The starting design is a helical minibinder of 90 residues, modelled against diadenosine tetraphosphate (Ap4A) hydrolase.

Target sequence: MSCPFCHLALDKILEENEEAFAFYDLYPVQKGHTLIVPKRHIITYFEATETEILSIHRLLTSRKKVLDKELQPDGYNIGVNVGEAGGQTVPHLHVHLIPRYNGDIEDPRGGIRKAIPNLVSYP

Starting binder sequence: GAQSLLFEFLMLLYIARGDPGMEFGEPVREFFRKFTDDDAEGKRYFLAIKKQVRSMSDEEFEAFAESFEGLSEKELAAKIKAAFEEAAAQ

This is the structural model for those sequences.
């Protein structure tokens, strides 16, 4: 298995707990874009155990506090891409924590809904 | 070290294969600067490897990615550069 998250370099780890790691996305969409991944190789959010979800949640909460202090973002998007149709590119569960700053796009309304911008557009 | 280089390279391969919008931006440019001091050559390598990995079946891609595991840093860097040169030659 050639999974990059299973080969996660120790010097990239920002924080870890019993079942998860946090690290910055190497190809971020925004300053502070963080990935939180389970240590076990599972592909989708729906394969995670309750303890894995709790470990991920605790890292999300902990990393948000750090990002609040260091970068002072105005908001966040949190999300998971599940399956090819959801845009999953690495077959290892990873939770995105993306800091947002007022003005980083012209109109942020809708948030995650913009991932499918033409869904309601019909000929 | 080898672990860091492997992680960065595998992330590049997976994202380039799965995200048609991945561009030759600053983080990608910085990665290719490990192999060439010419950004035009780096872009040519990026576009070539992206095209190659997007054309692979899942099985071919898995085998390709696995072939870089277990190498020393020097061996890994050399193999990565050779892969870029081979892709660009096609």
């Amino acid at each position: 298995m050639s999974c990059p998250f299973c080969h996660l370099a120790l010097d990239k780890i920002l924080e870890e707990n019993e079942e998860a790691f946090a690290f910055y996305d190497l190809y971020p969409v925004q300053k502070g874009h963080t990935l939180i991944v389970p240590k076990r190789h599972i592909i989708t959010y729906f394969e995670a155990t309750e303890t894995e979800i709790l470990s991920i949640h605790r890292l999300l909460t902990s990393r948000k506090k750090v990002l609040d202090k260091e970068l002072q973002p105005d908001g966040y998007n949190i999300g998971v891409n599940v399956g090819e149709a959801g845009g999953q590119t690495v077959p290892h569960l990873h939770v995105h924590l993306i800091p947002r700053y007022n003005g980083d796009i012209e109109d942020p309304r809708g948030g995650i809904r913009k991932a499918i911008p033409n869904l309601v557009s019909y000929p | 070290g080898a672990q860091s280089l492997l992680f960065e390279f595998l992330m590049l391969l997976y994202i380039a294969r799965g995200d048609p919008g991945m561009e030759f931006g600053e983080p990608v440019r910085e990665f290719f600067r490990k192999f060439t001091d010419d950004d035009a050559e780096g872009k040519r390598y990026f576009l070539a490897i992206k095209k190659q990995v997007r054309s692979m079946s899942d099985e071919e891609f898995e085998a390709f990615a696995e072939s870089f595991e277990g190498l020393s840093e020097k061996e890994l860097a050399a193999k990565i550069k050779a892969a870029f040169e081979e892709a660009a030659a096609q």

Helix 1 of the binder supplies most of the interface. Its F7 and M11 cover a nonpolar patch around target P4, F5 and L26, its E8 forms a salt bridge with target K12, and its Y14 hydrogen-bonds to target S2. Binder L12, I15, M22, P27 and V28 gather around target Y27, while E62 and E66 on binder helix 4 reach the target's N-terminus. All structures and binding outcomes described here are computed, and none has been tested experimentally. Each variant is built from and compared with the baseline, the best design up to that point.

For M11L, P27M and A65Q together, the model expects binding to fall sharply. In the baseline, binder M11 rests against target P4, F5 and L26, binder P27 meets target Y27 and P28, and binder A65 only grazes target S2. The variant cannot be placed reliably, so its contacts are unknown. Branched leucine may fit the patch less well than flexible methionine, but the effects of the three edits cannot be separated.

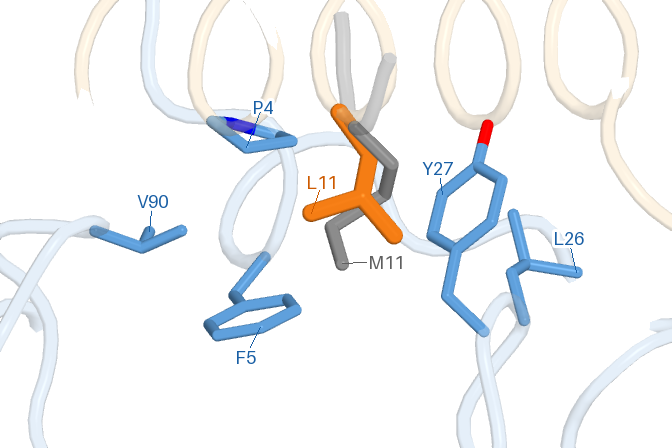
Binder M11L beside target P4, F5, L26, Y27 and V90, with the old side chain gray, the new one orange and target residues blue. These views use one predicted model apiece and draw its polar contacts as dashes; the description keeps to bonds found in a majority of the models.

With D58S, the binder appears in the model to bind just as tightly. This helix 4 position makes no lasting target contact as either aspartate or serine, and the baseline stands.

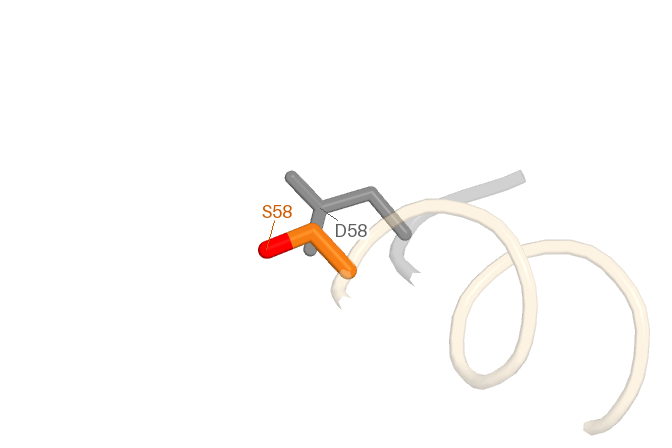
Binder D58S, with no target residue near enough to be drawn.

The E8Y variant is predicted to bind less tightly than the baseline. Binder E8 pairs with target K12 and lies against target L26. Tyrosine replaces the negative charge with a bulky neutral ring, so loss of the salt bridge is a plausible cause, although the variant's placement is too uncertain to show new contacts.

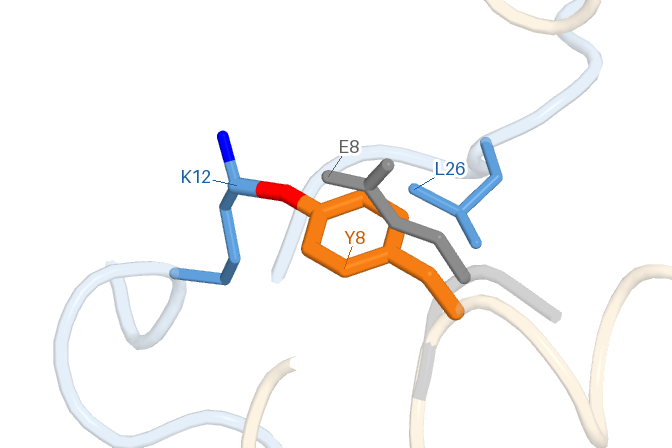
Binder E8Y with target K12 and L26.

In the A63R variant, the binder's computed hold on the target is essentially unchanged. Neither side chain engages the target from this site on helix 4. The hydrogen bond from binder E66 to the backbone of target M1 disappears without evident cost, and the edit is not kept.

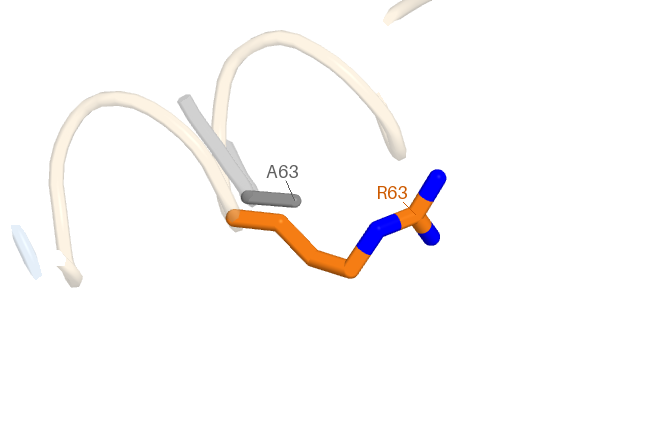
Binder A63R, with no target residue within drawing range.

The Y45W substitution is predicted to be neutral for affinity. It enlarges an aromatic ring on binder helix 3, where neither residue has a persistent target contact, and it is set aside.

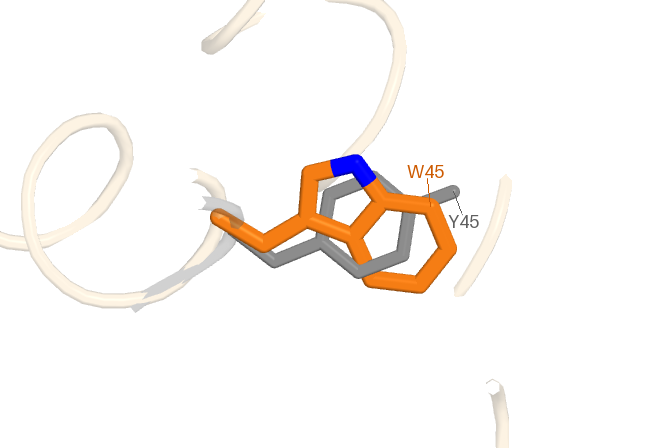
Binder Y45W, with no target residue close enough to show.

If the binder undergoes P27D, the complex is expected to form about as readily. Aspartate on helix 2 touches target Y27 and P28 just as proline does, which suggests that this contact does not need the proline ring. The baseline stays as it is.

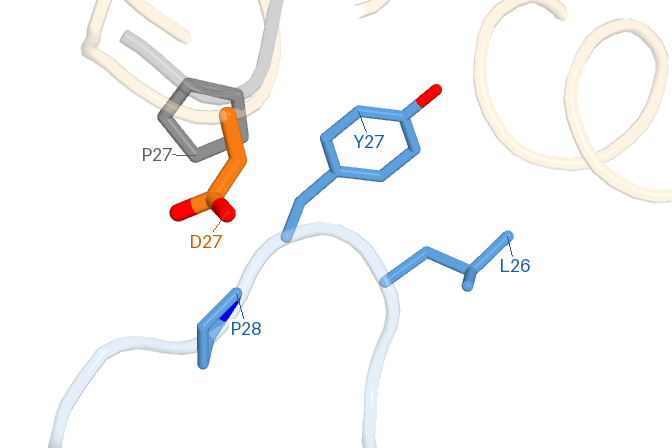
Binder P27D with target L26, Y27 and P28.

For S4E, E8K and E66D together, the model expects binding to fall. In the baseline, binder S4 brushes target A9, D11 and K12, binder E8 pairs with target K12, and binder E66 hydrogen-bonds to the backbone of target M1. No dependable arrangement emerges for the variant. Lysine at position 8 could repel target K12, in keeping with the E8Y result, but the added acid near target D11 or the shorter side chain at position 66 may also contribute.

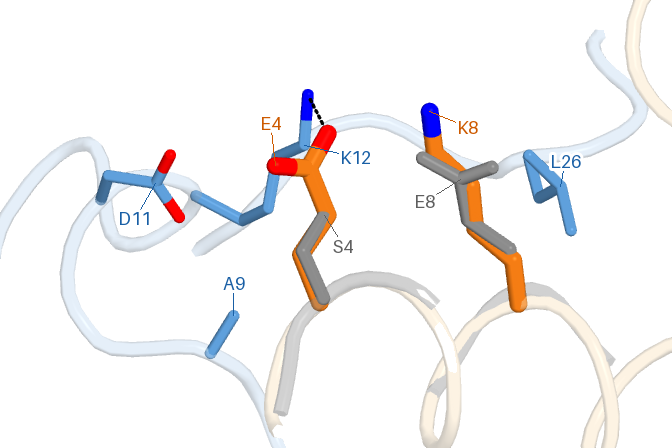
Binder E8K and S4E with target A9, D11, K12 and L26.

With E62H, the modelled binder appears to bind about as tightly. Binder E62 touches target M1 and hydrogen-bonds to both the backbone and side chain of target S2, whereas histidine only skims S2. These bonds seem to add little net stability, perhaps because water competes for them. The edit is not adopted.

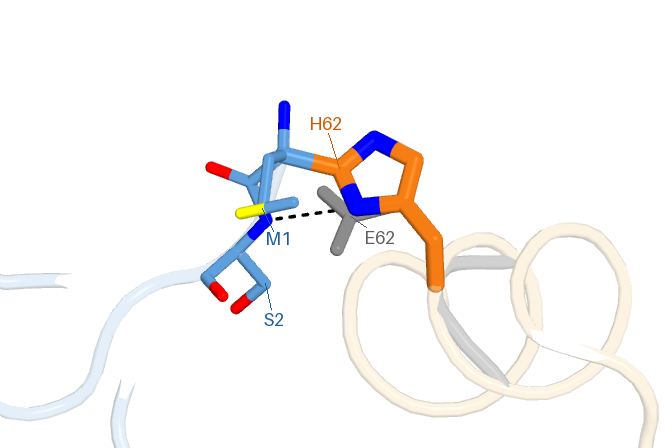
Binder E62H with target M1 and S2.

The variant combining Q3F, L12W and E66L is predicted to bind less tightly than the baseline. Beforehand, binder Q3 contacts target A9, binder L12 contacts target Y27, and binder E66 engages target M1 and S2. The edits add large rings to helix 1 and remove a carboxylate from helix 4. Either change could matter, and without a trustworthy model of the complex the cause stays open.

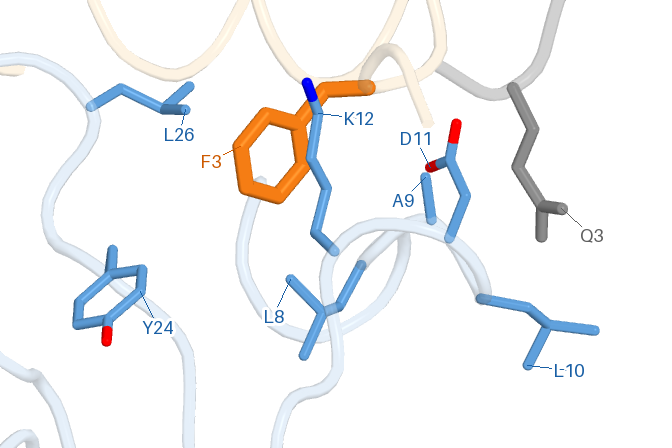
Binder Q3F, with the variant overlaid on the baseline's pose, beside target L8, A9, L10, D11, K12, Y24 and L26.

In the V28F variant, the predicted hold on the target is about the same. Valine and phenylalanine both lean on target Y27 from helix 2, and binder E62 loses its hydrogen bond to the backbone of target S2. The larger side chain brings no net benefit, so the starting design remains the baseline.

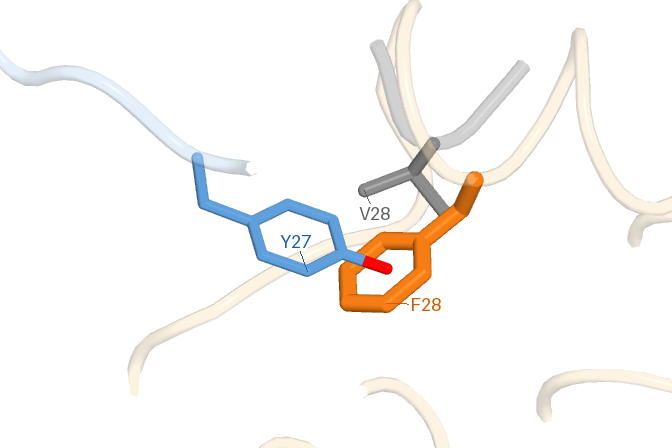
Binder V28F with target Y27.

The I15E substitution greatly enhances predicted affinity. Isoleucine at this helix 1 position lies against target Y27. Glutamate preserves that contact and adds a hydrogen bond to target T89, while binder E62 ceases to touch target M1. The gain probably reflects the two parts of the glutamate side chain: its methylene groups can rest on an aromatic ring, and its carboxylate can accept a bond from a threonine hydroxyl. I15E is carried into the baseline.

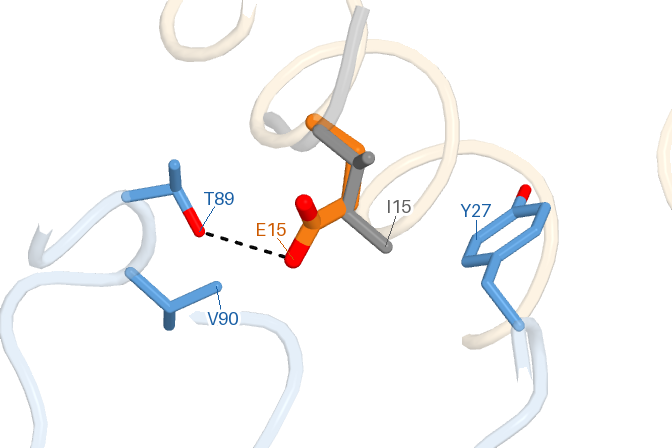
Binder I15E with target Y27, T89 and V90.

If the binder undergoes L10F, Y14E and G18N, the complex is expected to form much less readily. Binder F10 adds target S2 to leucine's contacts with target P4 and H7, and binder N18 hydrogen-bonds to the backbone of target T89, which glycine scarcely reaches. However, binder E14 retains only target P4, giving up tyrosine's hydrogen bond to S2 and its contacts with V90 and P91. Binder E69 also loses a hydrogen bond to target H7. Removal of the ring at position 14 is a likely cause, though it is not tested alone.

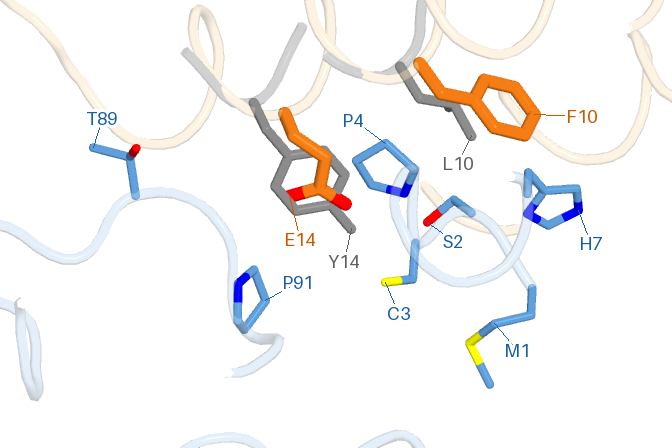
Binder Y14E and L10F with target M1, S2, C3, P4, H7, T89 and P91.

For F7L, E8D and M22W together, the model expects binding to fall steeply. Binder F7 nestles among target P4, F5, H7, L8, K12, F23 and L26, and leucine no longer reaches F5, H7 or F23. Binder D8 keeps the salt bridge to target K12 and gains a backbone hydrogen bond to target Y27. Binder W22 still meets that tyrosine, although binder E15 loses touch with it. Poorer filling around position 7 may explain the drop, but the other edits cannot be excluded.

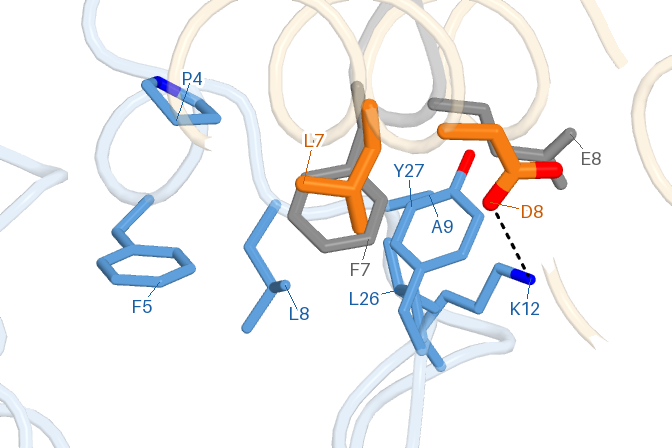
Binder F7L and E8D with target P4, F5, L8, A9, K12, L26 and Y27.

With L10Y, the binder appears in the model to bind more tightly. Tyrosine keeps leucine's contacts with target P4 and H7 and extends to target S2. Neighbouring binder Y14 also settles against S2, while binder E69 loses contact with target H7. A broad ring on helix 1 probably covers this N-terminal stretch better than leucine does. Phenylalanine reaches the same residues in the earlier variant, where the accompanying edits may mask any benefit. L10Y joins I15E in the baseline.

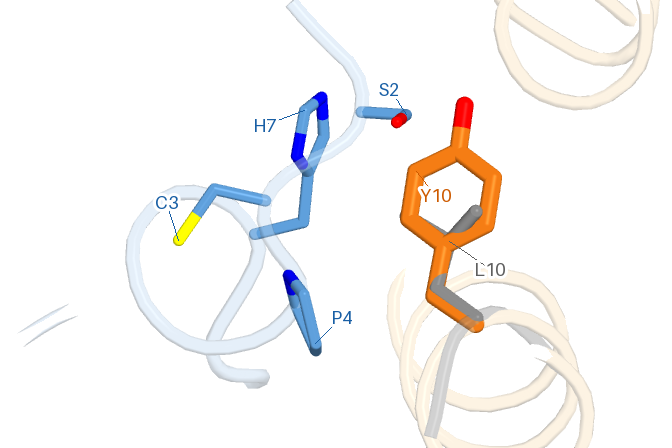
Binder L10Y with target S2, C3, P4 and H7.

The F7I variant is predicted to bind far less tightly than the baseline. Isoleucine touches only target L8 and A9, abandoning P4, F5, H7, K12, F23 and L26. Binder Q3 picks up contacts with target H7, but binder Y10 loses that residue and binder Y14 sits less closely on target S2. This single edit suggests that a short, β-branched side chain cannot fill the space occupied by the phenyl ring, consistent with the variant containing F7L.

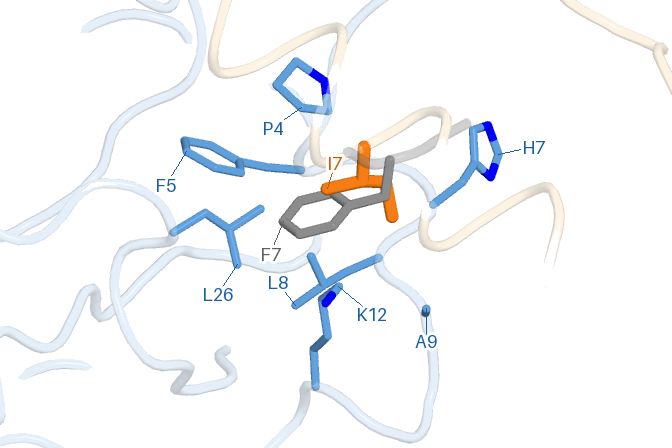
Binder F7I with target P4, F5, H7, L8, A9, K12 and L26.

In the variant with Y14W, M22F and A40E, the computed hold on the target is stronger. Binder W14 keeps tyrosine's hydrogen bond to target S2 and adds one to that residue's backbone, staying against target P4 and P91 but leaving V90. In the loop, binder F22 meets target Y27 as methionine does, and position 40 on helix 3 has no regular target contact before or after. The new hydrogen bond and the pairing of aromatic rings are both plausible contributors, but neither is isolated. All three edits are carried forward.

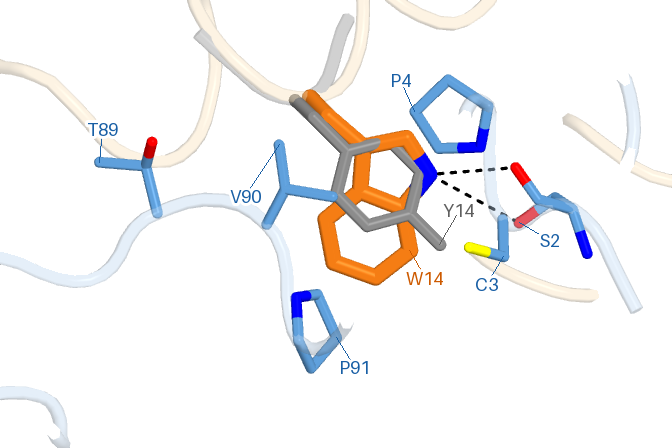
Binder Y14W with target S2, C3, P4, T89, V90 and P91.

The G21N substitution is neutral with respect to predicted affinity. Neither glycine nor asparagine makes a sustained target contact from this binder loop, and the baseline keeps glycine.

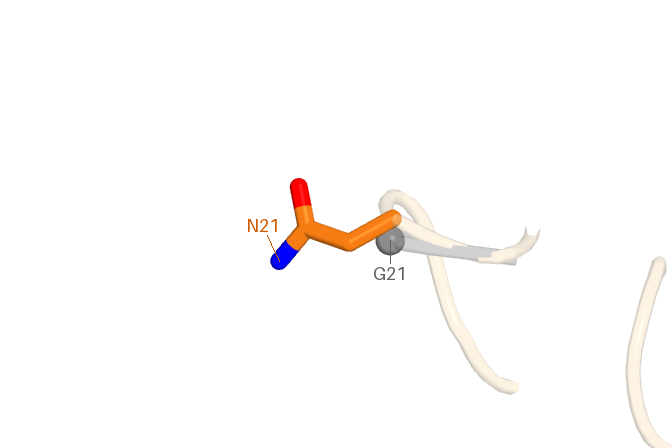
Binder G21N, with no target residue near enough to appear.

If the binder undergoes F32V, the complex is expected to form about as readily. This helix 2 position does not engage the target with either side chain, which probably explains why its ring can be spared. The edit is not retained.

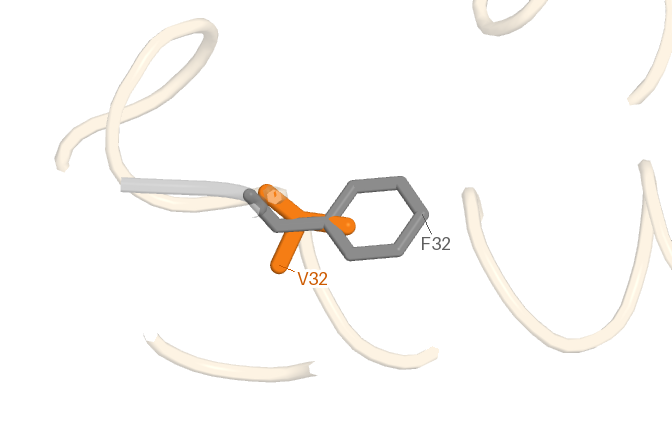
Binder F32V, with no target residue close enough to be drawn.

For E66K, the model expects binding to fall sharply. Binder E66 lies against target M1 and hydrogen-bonds to its backbone, whereas lysine makes only glancing contact with target M1 and S2. Binder W14 also loses a hydrogen bond to target S2, and binder M11 parts from target Y27. Because the A63R variant loses the M1 bond without penalty, that loss alone seems insufficient. Repulsion between lysine and the target's positively charged amino terminus may unsettle the wider interface.

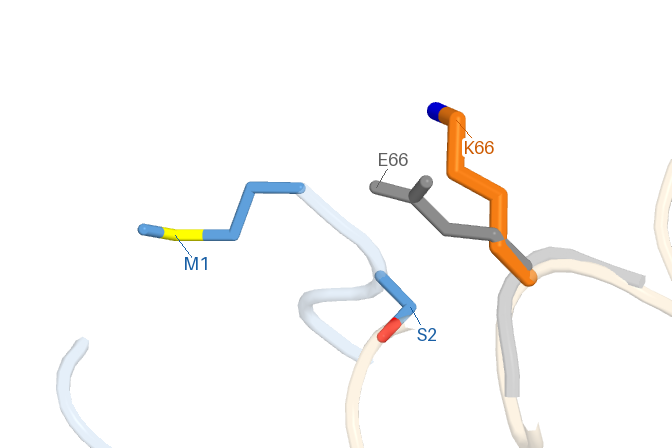
Binder E66K with target M1 and S2.

The best design overall carries L10Y, Y14W, I15E, M22F and A40E. Its interface is modelled with confidence, and its predicted binding is far stronger than that of the starting design.

Final binder sequence: GAQSLLFEFYMLLWEARGDPGFEFGEPVREFFRKFTDDDEEGKRYFLAIKKQVRSMSDEEFEAFAESFEGLSEKELAAKIKAAFEEAAAQ

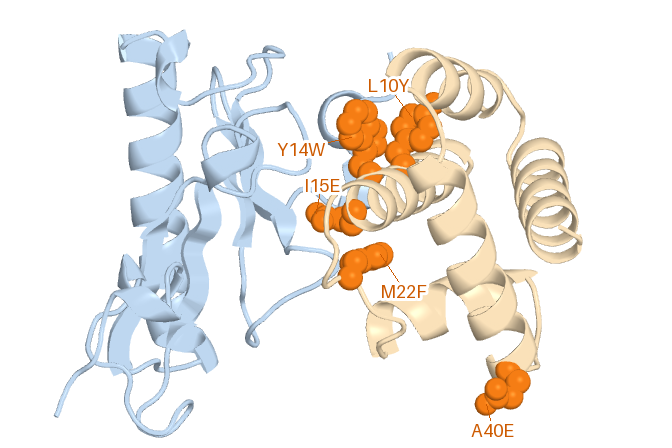
The whole final complex, with the target pale blue, the binder pale orange and the side chains that differ from the start as orange spheres.

Against this target, the predictions favor a helix 1 face that combines aromatic rings with well-placed acids. Binder position 7 is best served by phenylalanine, which fills the site around target P4, F5, L8, F23 and L26, with binder M11 alongside. Tyrosine at position 10 covers target S2, P4 and H7, and glutamate at position 15 spans target Y27 and T89. A large ring able to donate a hydrogen bond appears to suit position 14, although tryptophan there and phenylalanine at position 22 are supported only as part of a combined change. Glutamate is also favored at position 8, opposite target K12, and at position 66, beside the target's N-terminus.

The predictions disfavor smaller aliphatic residues at binder position 7, loss of the acid at position 8 and lysine at position 66. With less certainty, they also argue against removing the ring at position 14 or replacing M11 with leucine. Binder positions 27, 28 and 62 touch the target yet tolerate the single edits tried, and edits away from the interface, at positions 21, 32, 45, 58 and 63, leave predicted binding about where it is.